# Fitting a minibinder to a glucose-subfamily PTS IIA subunit

A site that mixes hydrophobic and charged groups poses a chemical problem: how to cover its greasy side chains without stripping water from polar neighbors and leaving them unpaired. The target here, the IIA subunit of a glucose-subfamily phosphotransferase system (PTS) from Thermanaerovibrio, presented valines, leucines and a methionine among histidines and acidic residues. All structures and binding effects were computed rather than measured, and may be mistaken.

Target sequence: MISGWFKPRELKILSPFTGILRPLSEVPDQVFSQRLVGDGLAVEPTQGLVLSPVEGTIEVLMDSGHAFGVRTPDGVEVLIHIGIDTVNLKGEGFEALRRQGDRVSAKEPVIRFHLDLIRQKAPSILSPVVITTGQVVRVLKDPGSSVCAGEEIISYKP

Starting 78-residue minibinder: MVEELKERIRKLLKKVRRAKSPKDIPEEDFVELWDLYEEASEVAKDPGVSEEDKDELYELMGLIEKVLYIFYRRGYRR

Folding the sequences together gives this model.
Amino acid sequence: MISGWFKPRELKILSPFTGILRPLSEVPDQVFSQRLVGDGLAVEPTQGLVLSPVEGTIEVLMDSGHAFGVRTPDGVEVLIHIGIDTVNLKGEGFEALRRQGDRVSAKEPVIRFHLDLIRQKAPSILSPVVITTGQVVRVLKDPGSSVCAGEEIISYKP
Amino acid sequence: MVEELKERIRKLLKKVRRAKSPKDIPEEDFVELWDLYEEASEVAKDPGVSEEDKDELYELMGLIEKVLYIFYRRGYRR
């Protein structure tokens, strides 16, 4: 084998939010913080727009518009959940810009949300971004860093 | 009736909590949880449902979602 010529590719997941990166362990919901759903990180959003973190298909978009999942052509699924327990807002403050089944490009807007309303009414604005299909992730930016939506935050190997 | 729906949801959630691991939950329970979630969402939109009942349905939907997110990694969709 030619040493170093064909390194395994690392693929990237982009931040769906503009905000501050937080460890997944800080999410006040055990299904996320204990990685029962998957590995990843969270973002504390500072703007009310959510982009798709990858190119793919929206496999699920929750009826209230507070969470969605995107599946890549190579079979990786990323779940984005806006805040915690935000289903209890009954759809208030969320506007889905895409539909379940839509194909999306990376960085394409998927959901607009009313940041101040969610911050006021939800137990936490901390928003998990997790790979649900079991890949090992490497976090590319230190917790506490600011990110803009569309910046690379996670790499994984297929 | 709203009370019957809430009871069906609570019974299924209690059943799935008996599993030793989320991965041990049967596929038919996952399908039923999705069905109950959708039914709860539709019932909660009915203007004849009290605000108290609506609040309880959304709370139950939140509990269902946590189970559904775990199943999502298993690739099940409706």

Each variant was made from, and compared with, the best design so far, called the parent. All mutations were in the binder, which met the target mainly through helices 2 and 3.

## Helix 3 and the target's histidines

The first variant was Tyr58Trp + Glu65Leu + Tyr69Asp. Tyr58 had rested on target Val87 and Lys90, and Glu65 had hydrogen-bonded to target His66. Tyr69 had covered target Phe32, Val37 and Leu79 and hydrogen-bonded to His81. The variant ranked far worse and could not be docked reliably. Losing a polar bond while pushing charge into a hydrophobic patch was a plausible cause.

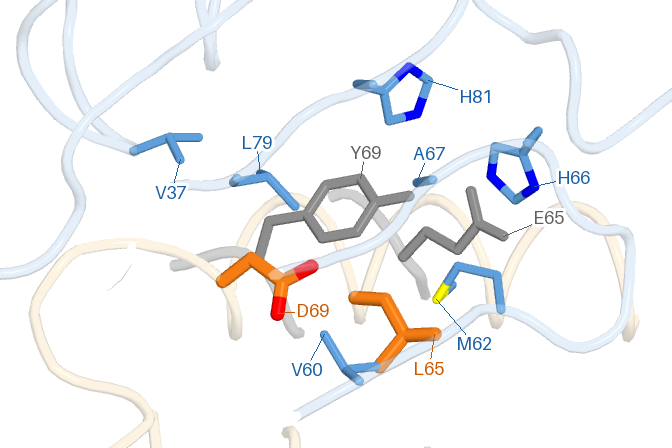
Tyr69Asp and Glu65Leu near target Val37, His66 and His81, with old side chains gray, new ones orange and target residues blue. In every panel, a dashed line is a polar contact in that particular model; the text counts only contacts that most of the models share.

In Glu59Asn + Tyr72Met, the binder's glutamate had made a backbone hydrogen bond with target Asn88, and its tyrosine had lain against target Val60, Glu77 and Thr132. The pair was predicted to be helpful and was carried forward. Asn59 only grazed target Asn88, while Met72 still met target Val60 and Glu77. These sparser contacts did not explain the gain.

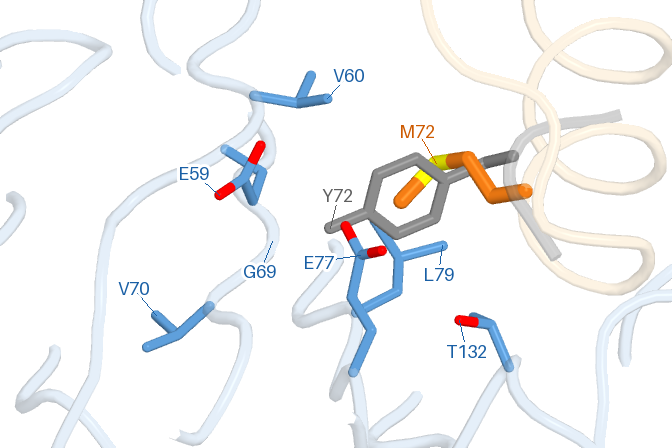
Tyr72Met beside target Val60, Glu77 and Thr132.

Lys20Pro + Ile70Val changed a loop residue off the interface and an isoleucine touching target Leu36. The ranking hardly moved, and the parent stayed. Val70 reached the same leucine, apparently tolerating a shorter side chain, although binder Arg73 left target Thr132.

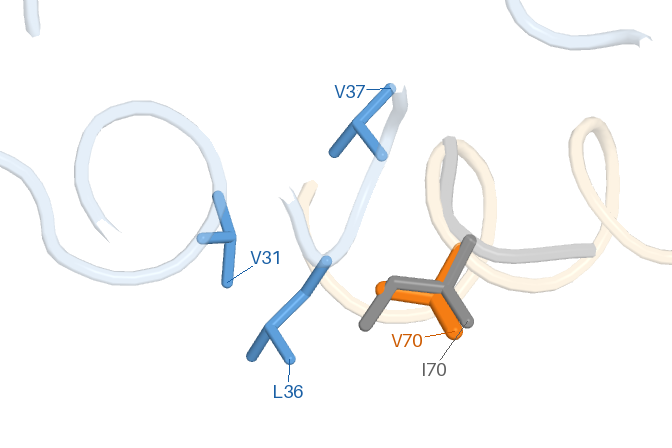
Ile70Val near target Val31, Leu36 and Val37.

Met1Gly + Ser21Asn + Tyr69Phe altered two loop positions without steady target contacts and removed the hydroxyl from the tyrosine bonded to target His81. This variant ranked better and became the parent. Phe69 sat against target Val37, Met62, Leu79 and His81, while binder Glu65 gained a hydrogen bond to that histidine and Ile70 reached target Val31. The carboxylate may have suited the histidine better than the hydroxyl had, though the loop mutations could also have contributed.

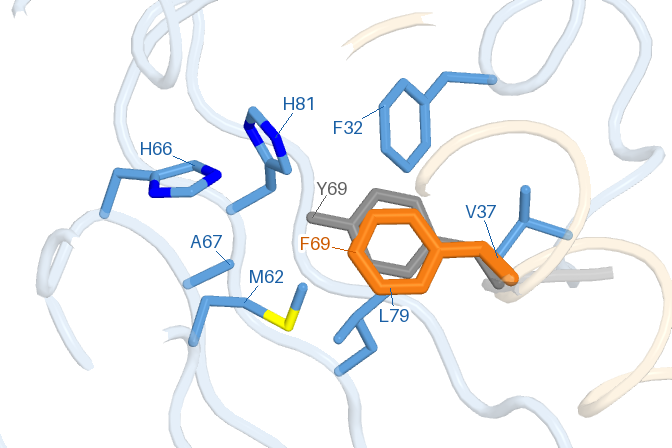
Tyr69Phe among target Val37, Met62, Leu79 and His81.

Next came Ser41Asn + Tyr58Val + Glu65Asn. Ser41 had hydrogen-bonded to target Asp63, Tyr58 had covered target Val87 and Lys90, and Glu65 had bridged target His66 and His81. The combination was predicted to be very harmful, and no dependable complex emerged. Shorter and uncharged, Asn65 probably could not bridge the histidines, but the other mutations also put contacts at risk.

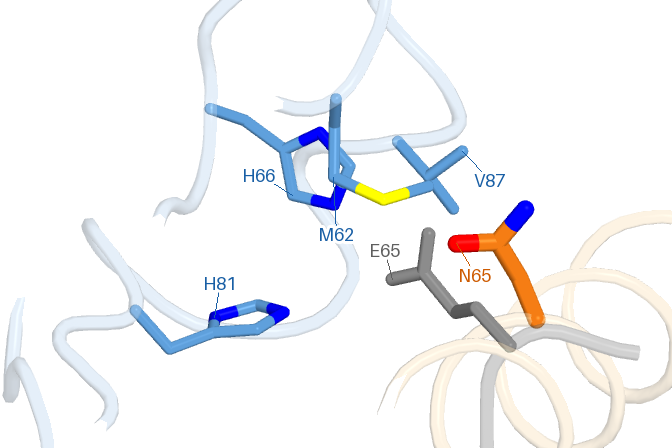
Glu65Asn near target His66, His81 and Val87.

## Helix 2 and the surface around target Met62

Tyr37Glu + Met72Leu replaced a ring lying on target Met62 and a methionine that by now only brushed target Val60, Glu77 and Thr132. It ranked far worse. Glu37 scarcely reached the target methionine, Leu72 stayed loosely engaged, and Ile70 lost target Val31. Trading aromatic cover for a negative charge near target Asp63 may have been costly.

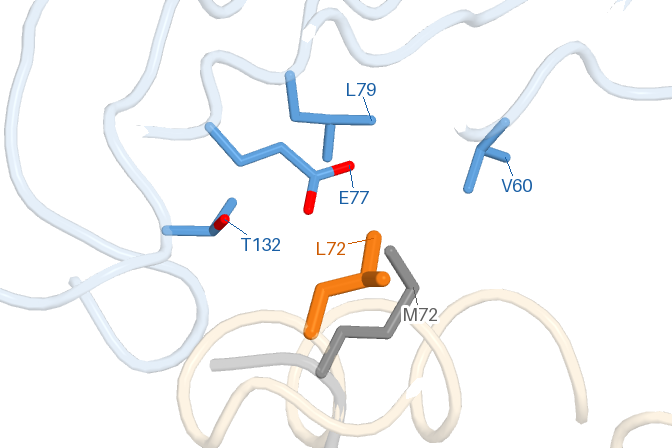
Met72Leu beside target Val60, Glu77, Leu79 and Thr132.

In Trp34Arg + Glu38Leu, the tryptophan had leaned on target Val60 and Met62, whereas the glutamate had no regular partner. The pair was predicted to be harmful. Neither new residue held a contact, suggesting that the indole had usefully shielded this nonpolar surface.

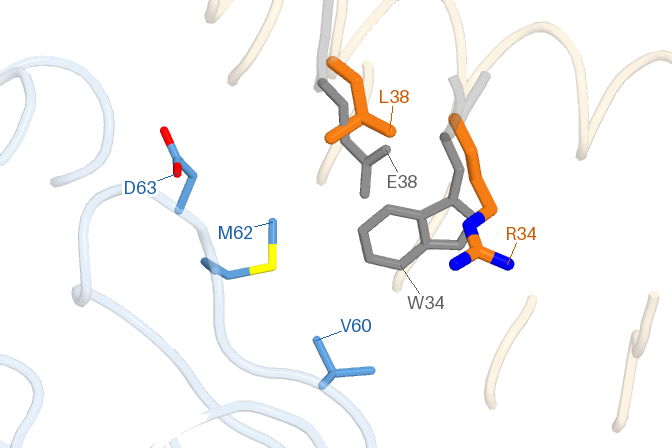
Trp34Arg and Glu38Leu near target Val60, Met62 and Asp63.

## Helix 3 across the hydrophobic patch and acidic rim

Glu65Arg + Lys66Asn + Met72Tyr changed the histidine-bridging glutamate, the lightly engaged methionine, and a lysine that had formed salt bridges with target Asp29 and Asp85. The result ranked far below the parent, with no trustworthy placement. Since Tyr72 had been accommodated in the starting design, the altered charges at 65 and 66 were likelier causes.

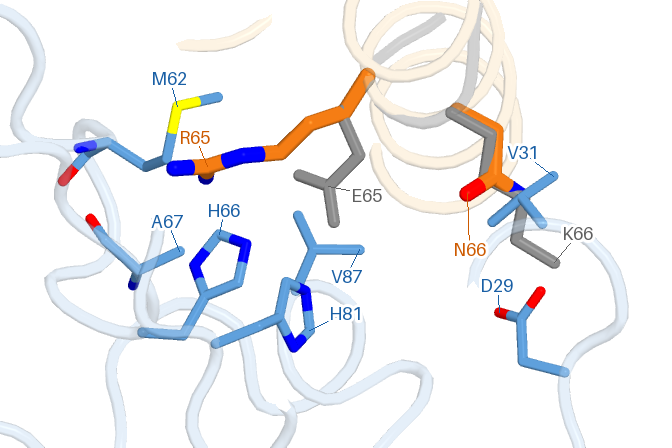
Glu65Arg and Lys66Asn, laid onto the parent's pose, near target Asp29, His66 and His81.

Glu38Thr + Met72Lys + Arg73Thr replaced the uninvolved glutamate, the methionine skimming target Val60, and an arginine lying along target Val37 and Thr132. It ranked worse. Lys72 formed a salt bridge with target Glu77, but binder Arg77 lost its own to that residue, so the new bridge may have added little. Thr73 kept only target Thr132, and Glu65 lost its bond to target His81.

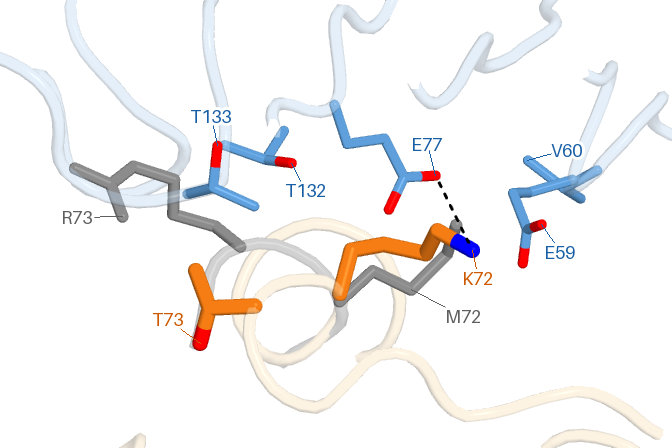
Arg73Thr and Met72Lys near target Val60, Glu77 and Thr132, with the parent laid onto the new pose.

Lys66Met + Phe69Arg + Ile70Leu involved the lysine paired with the target's aspartates, the ring over target Val37 and Leu79, and the isoleucine on target Val31 and Leu36. Together they were predicted to be strongly harmful, leaving the binding mode uncertain. The likely trouble was charge removed beside acids and added over a greasy surface.

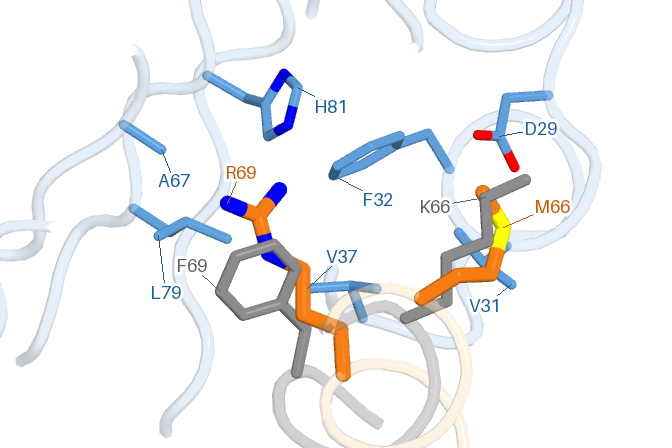
Phe69Arg and Lys66Met, laid onto the parent's pose, near target Asp29, Val37 and Leu79.

Before Asn59Gln + Ile70Trp + Arg73Lys, the asparagine had grazed target Asn88, the isoleucine had met target Val31 and Leu36, and the arginine target Val37 and Thr132. The variant ranked much worse. Gln59 remained marginal, Trp70 retained only the leucine, Lys73 found no steady partner, and Glu65 lost its bond to target His81. Tryptophan may have been too bulky where valine had sufficed.

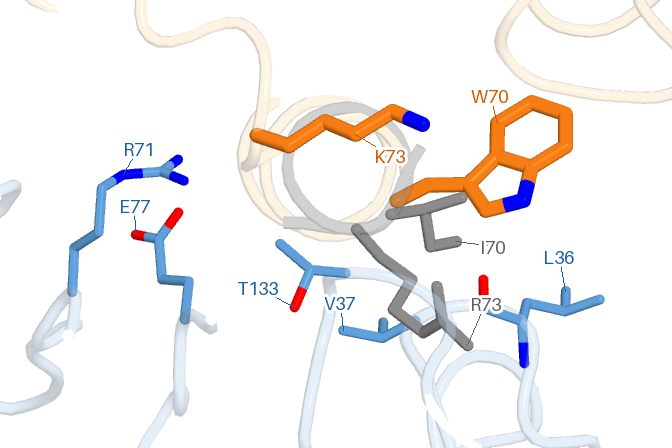
Arg73Lys and Ile70Trp near target Leu36 and Val37, with the parent laid onto the new pose.

Met61Leu + Phe69Leu exchanged a methionine on target Val87 and the ring on target Val37, Met62, Leu79 and His81. This was predicted to be harmful. Leu61 hardly reached its valine, Leu69 held only target Val37 and Leu79, and Ser41 lost its bond to target Asp63. Hydrophobicity alone seemed insufficient without the original reach and shape.

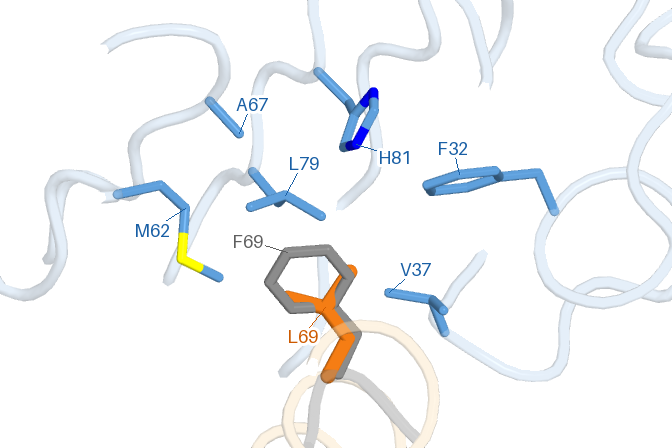
Phe69Leu among target Val37, Met62, Leu79 and His81.

Gly62Tyr + Lys66Ile changed a glycine just within reach of target Val87 and the lysine bridging target Asp29 and Asp85. The pair ranked far worse and gave no credible bound structure. Isoleucine could not form those salt bridges, and the tyrosine may have crowded the interface.

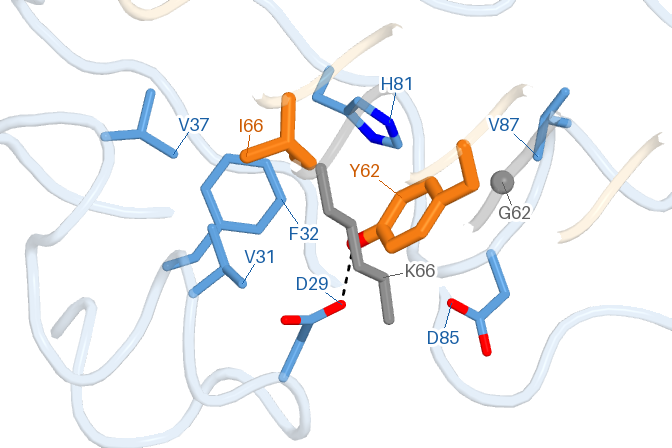
Lys66Ile and Gly62Tyr near target Asp29, Asp85 and Val87.

In Lys54Arg + Lys66Phe + Ile70Phe, Lys54 had brushed target Lys90, Lys66 had paired with the aspartates, and Ile70 had covered target Val31 and Leu36. The predicted harm was large, and the pose was again unresolved. Lost salt bridges and added aromatic bulk were both plausible reasons.

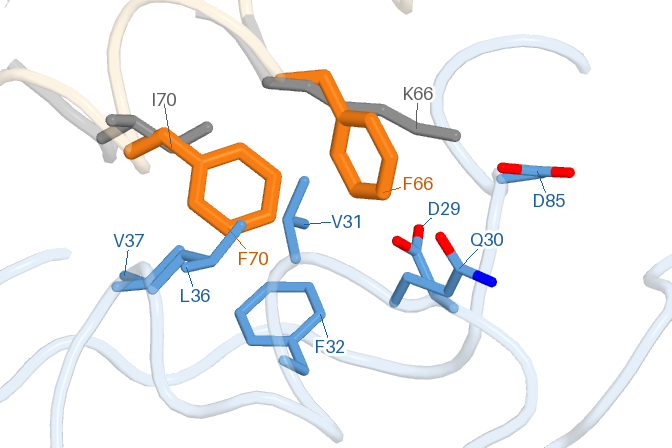
Lys66Phe and Ile70Phe, laid onto the parent's pose, near target Asp29, Val31, Leu36 and Asp85.

## The flanks near target Thr132 and Lys90

Of the residues changed by Glu38Asp + Arg73Gly + Arg74Asn, only Arg73 had steady contacts, with target Val37 and Thr132. The set was predicted to be harmless but no improvement, so the parent was retained. Gly73 barely met those residues, and Asn74 grazed target Leu36. Glu65 lost its bond to target His81, but new packing, including Phe69 on target Phe32, may have compensated.

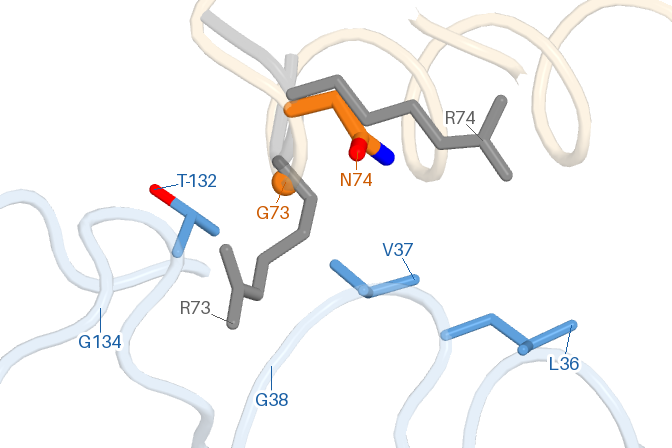
Arg73Gly and Arg74Asn near target Leu36, Val37 and Thr132.

Lys54Arg + Leu68Ile + Phe71Leu changed the lysine skimming target Lys90 and two helix 3 residues off the interface. It ranked better, and all three mutations were kept. Arg54 lay against target Lys90, Ile68 and Leu71 made no steady target contact, and Phe69 lost its packing on target His81. Arginine's longer reach may have helped despite the like charges, or the other mutations may have adjusted the binder's own packing.

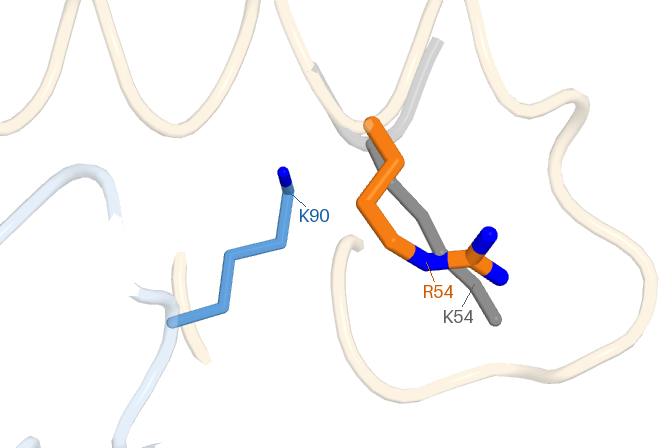
Lys54Arg beside target Lys90.

## The interface as a whole

That variant was the best overall, ranking far above the start with a confidently predicted interface. It carried Met1Gly + Ser21Asn + Lys54Arg + Glu59Asn + Leu68Ile + Tyr69Phe + Phe71Leu + Tyr72Met.

Final sequence: GVEELKERIRKLLKKVRRAKNPKDIPEEDFVELWDLYEEASEVAKDPGVSEEDRDELYNLMGLIEKVIFILMRRGYRR

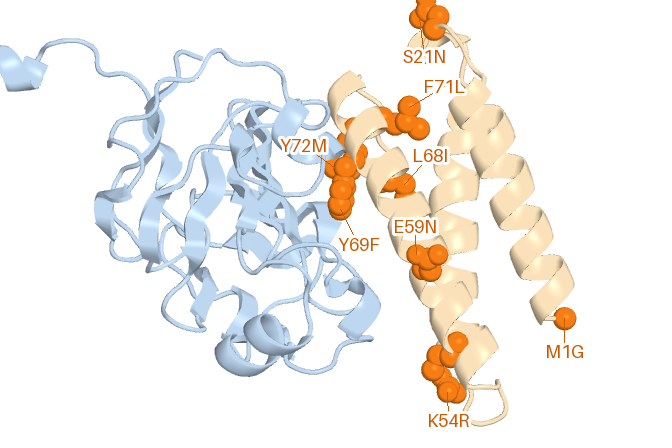
The final complex, with the target pale blue, the binder pale orange and side chains that differ from the start as orange spheres.

Because mutations always came in groups, the lessons for single positions remained inferences. The predictions favored an aromatic ring at binder position 69, phenylalanine in the best design, over the hydrophobic patch. Beside it they favored Glu65 facing the target's histidines and Lys66 facing target Asp29 and Asp85. Every variant that replaced either charged residue, or put a charge at 69, ranked far worse.

Around this center, the predictions favored aromatic residues at binder positions 34 and 37 over target Met62, Tyr58 and Met61 over target Val87, and a compact branched side chain at 70. Binder Ser41 and Lys45 complemented target Asp63, and binder Asp55 paired with target Lys90, while Arg73 appeared dispensable in at least one setting. The changes to avoid, by these predictions, were charges in place of the interface's aromatic rings, bulky rings at binder positions 62 or 70, and loss of the charged partners at 65 and 66.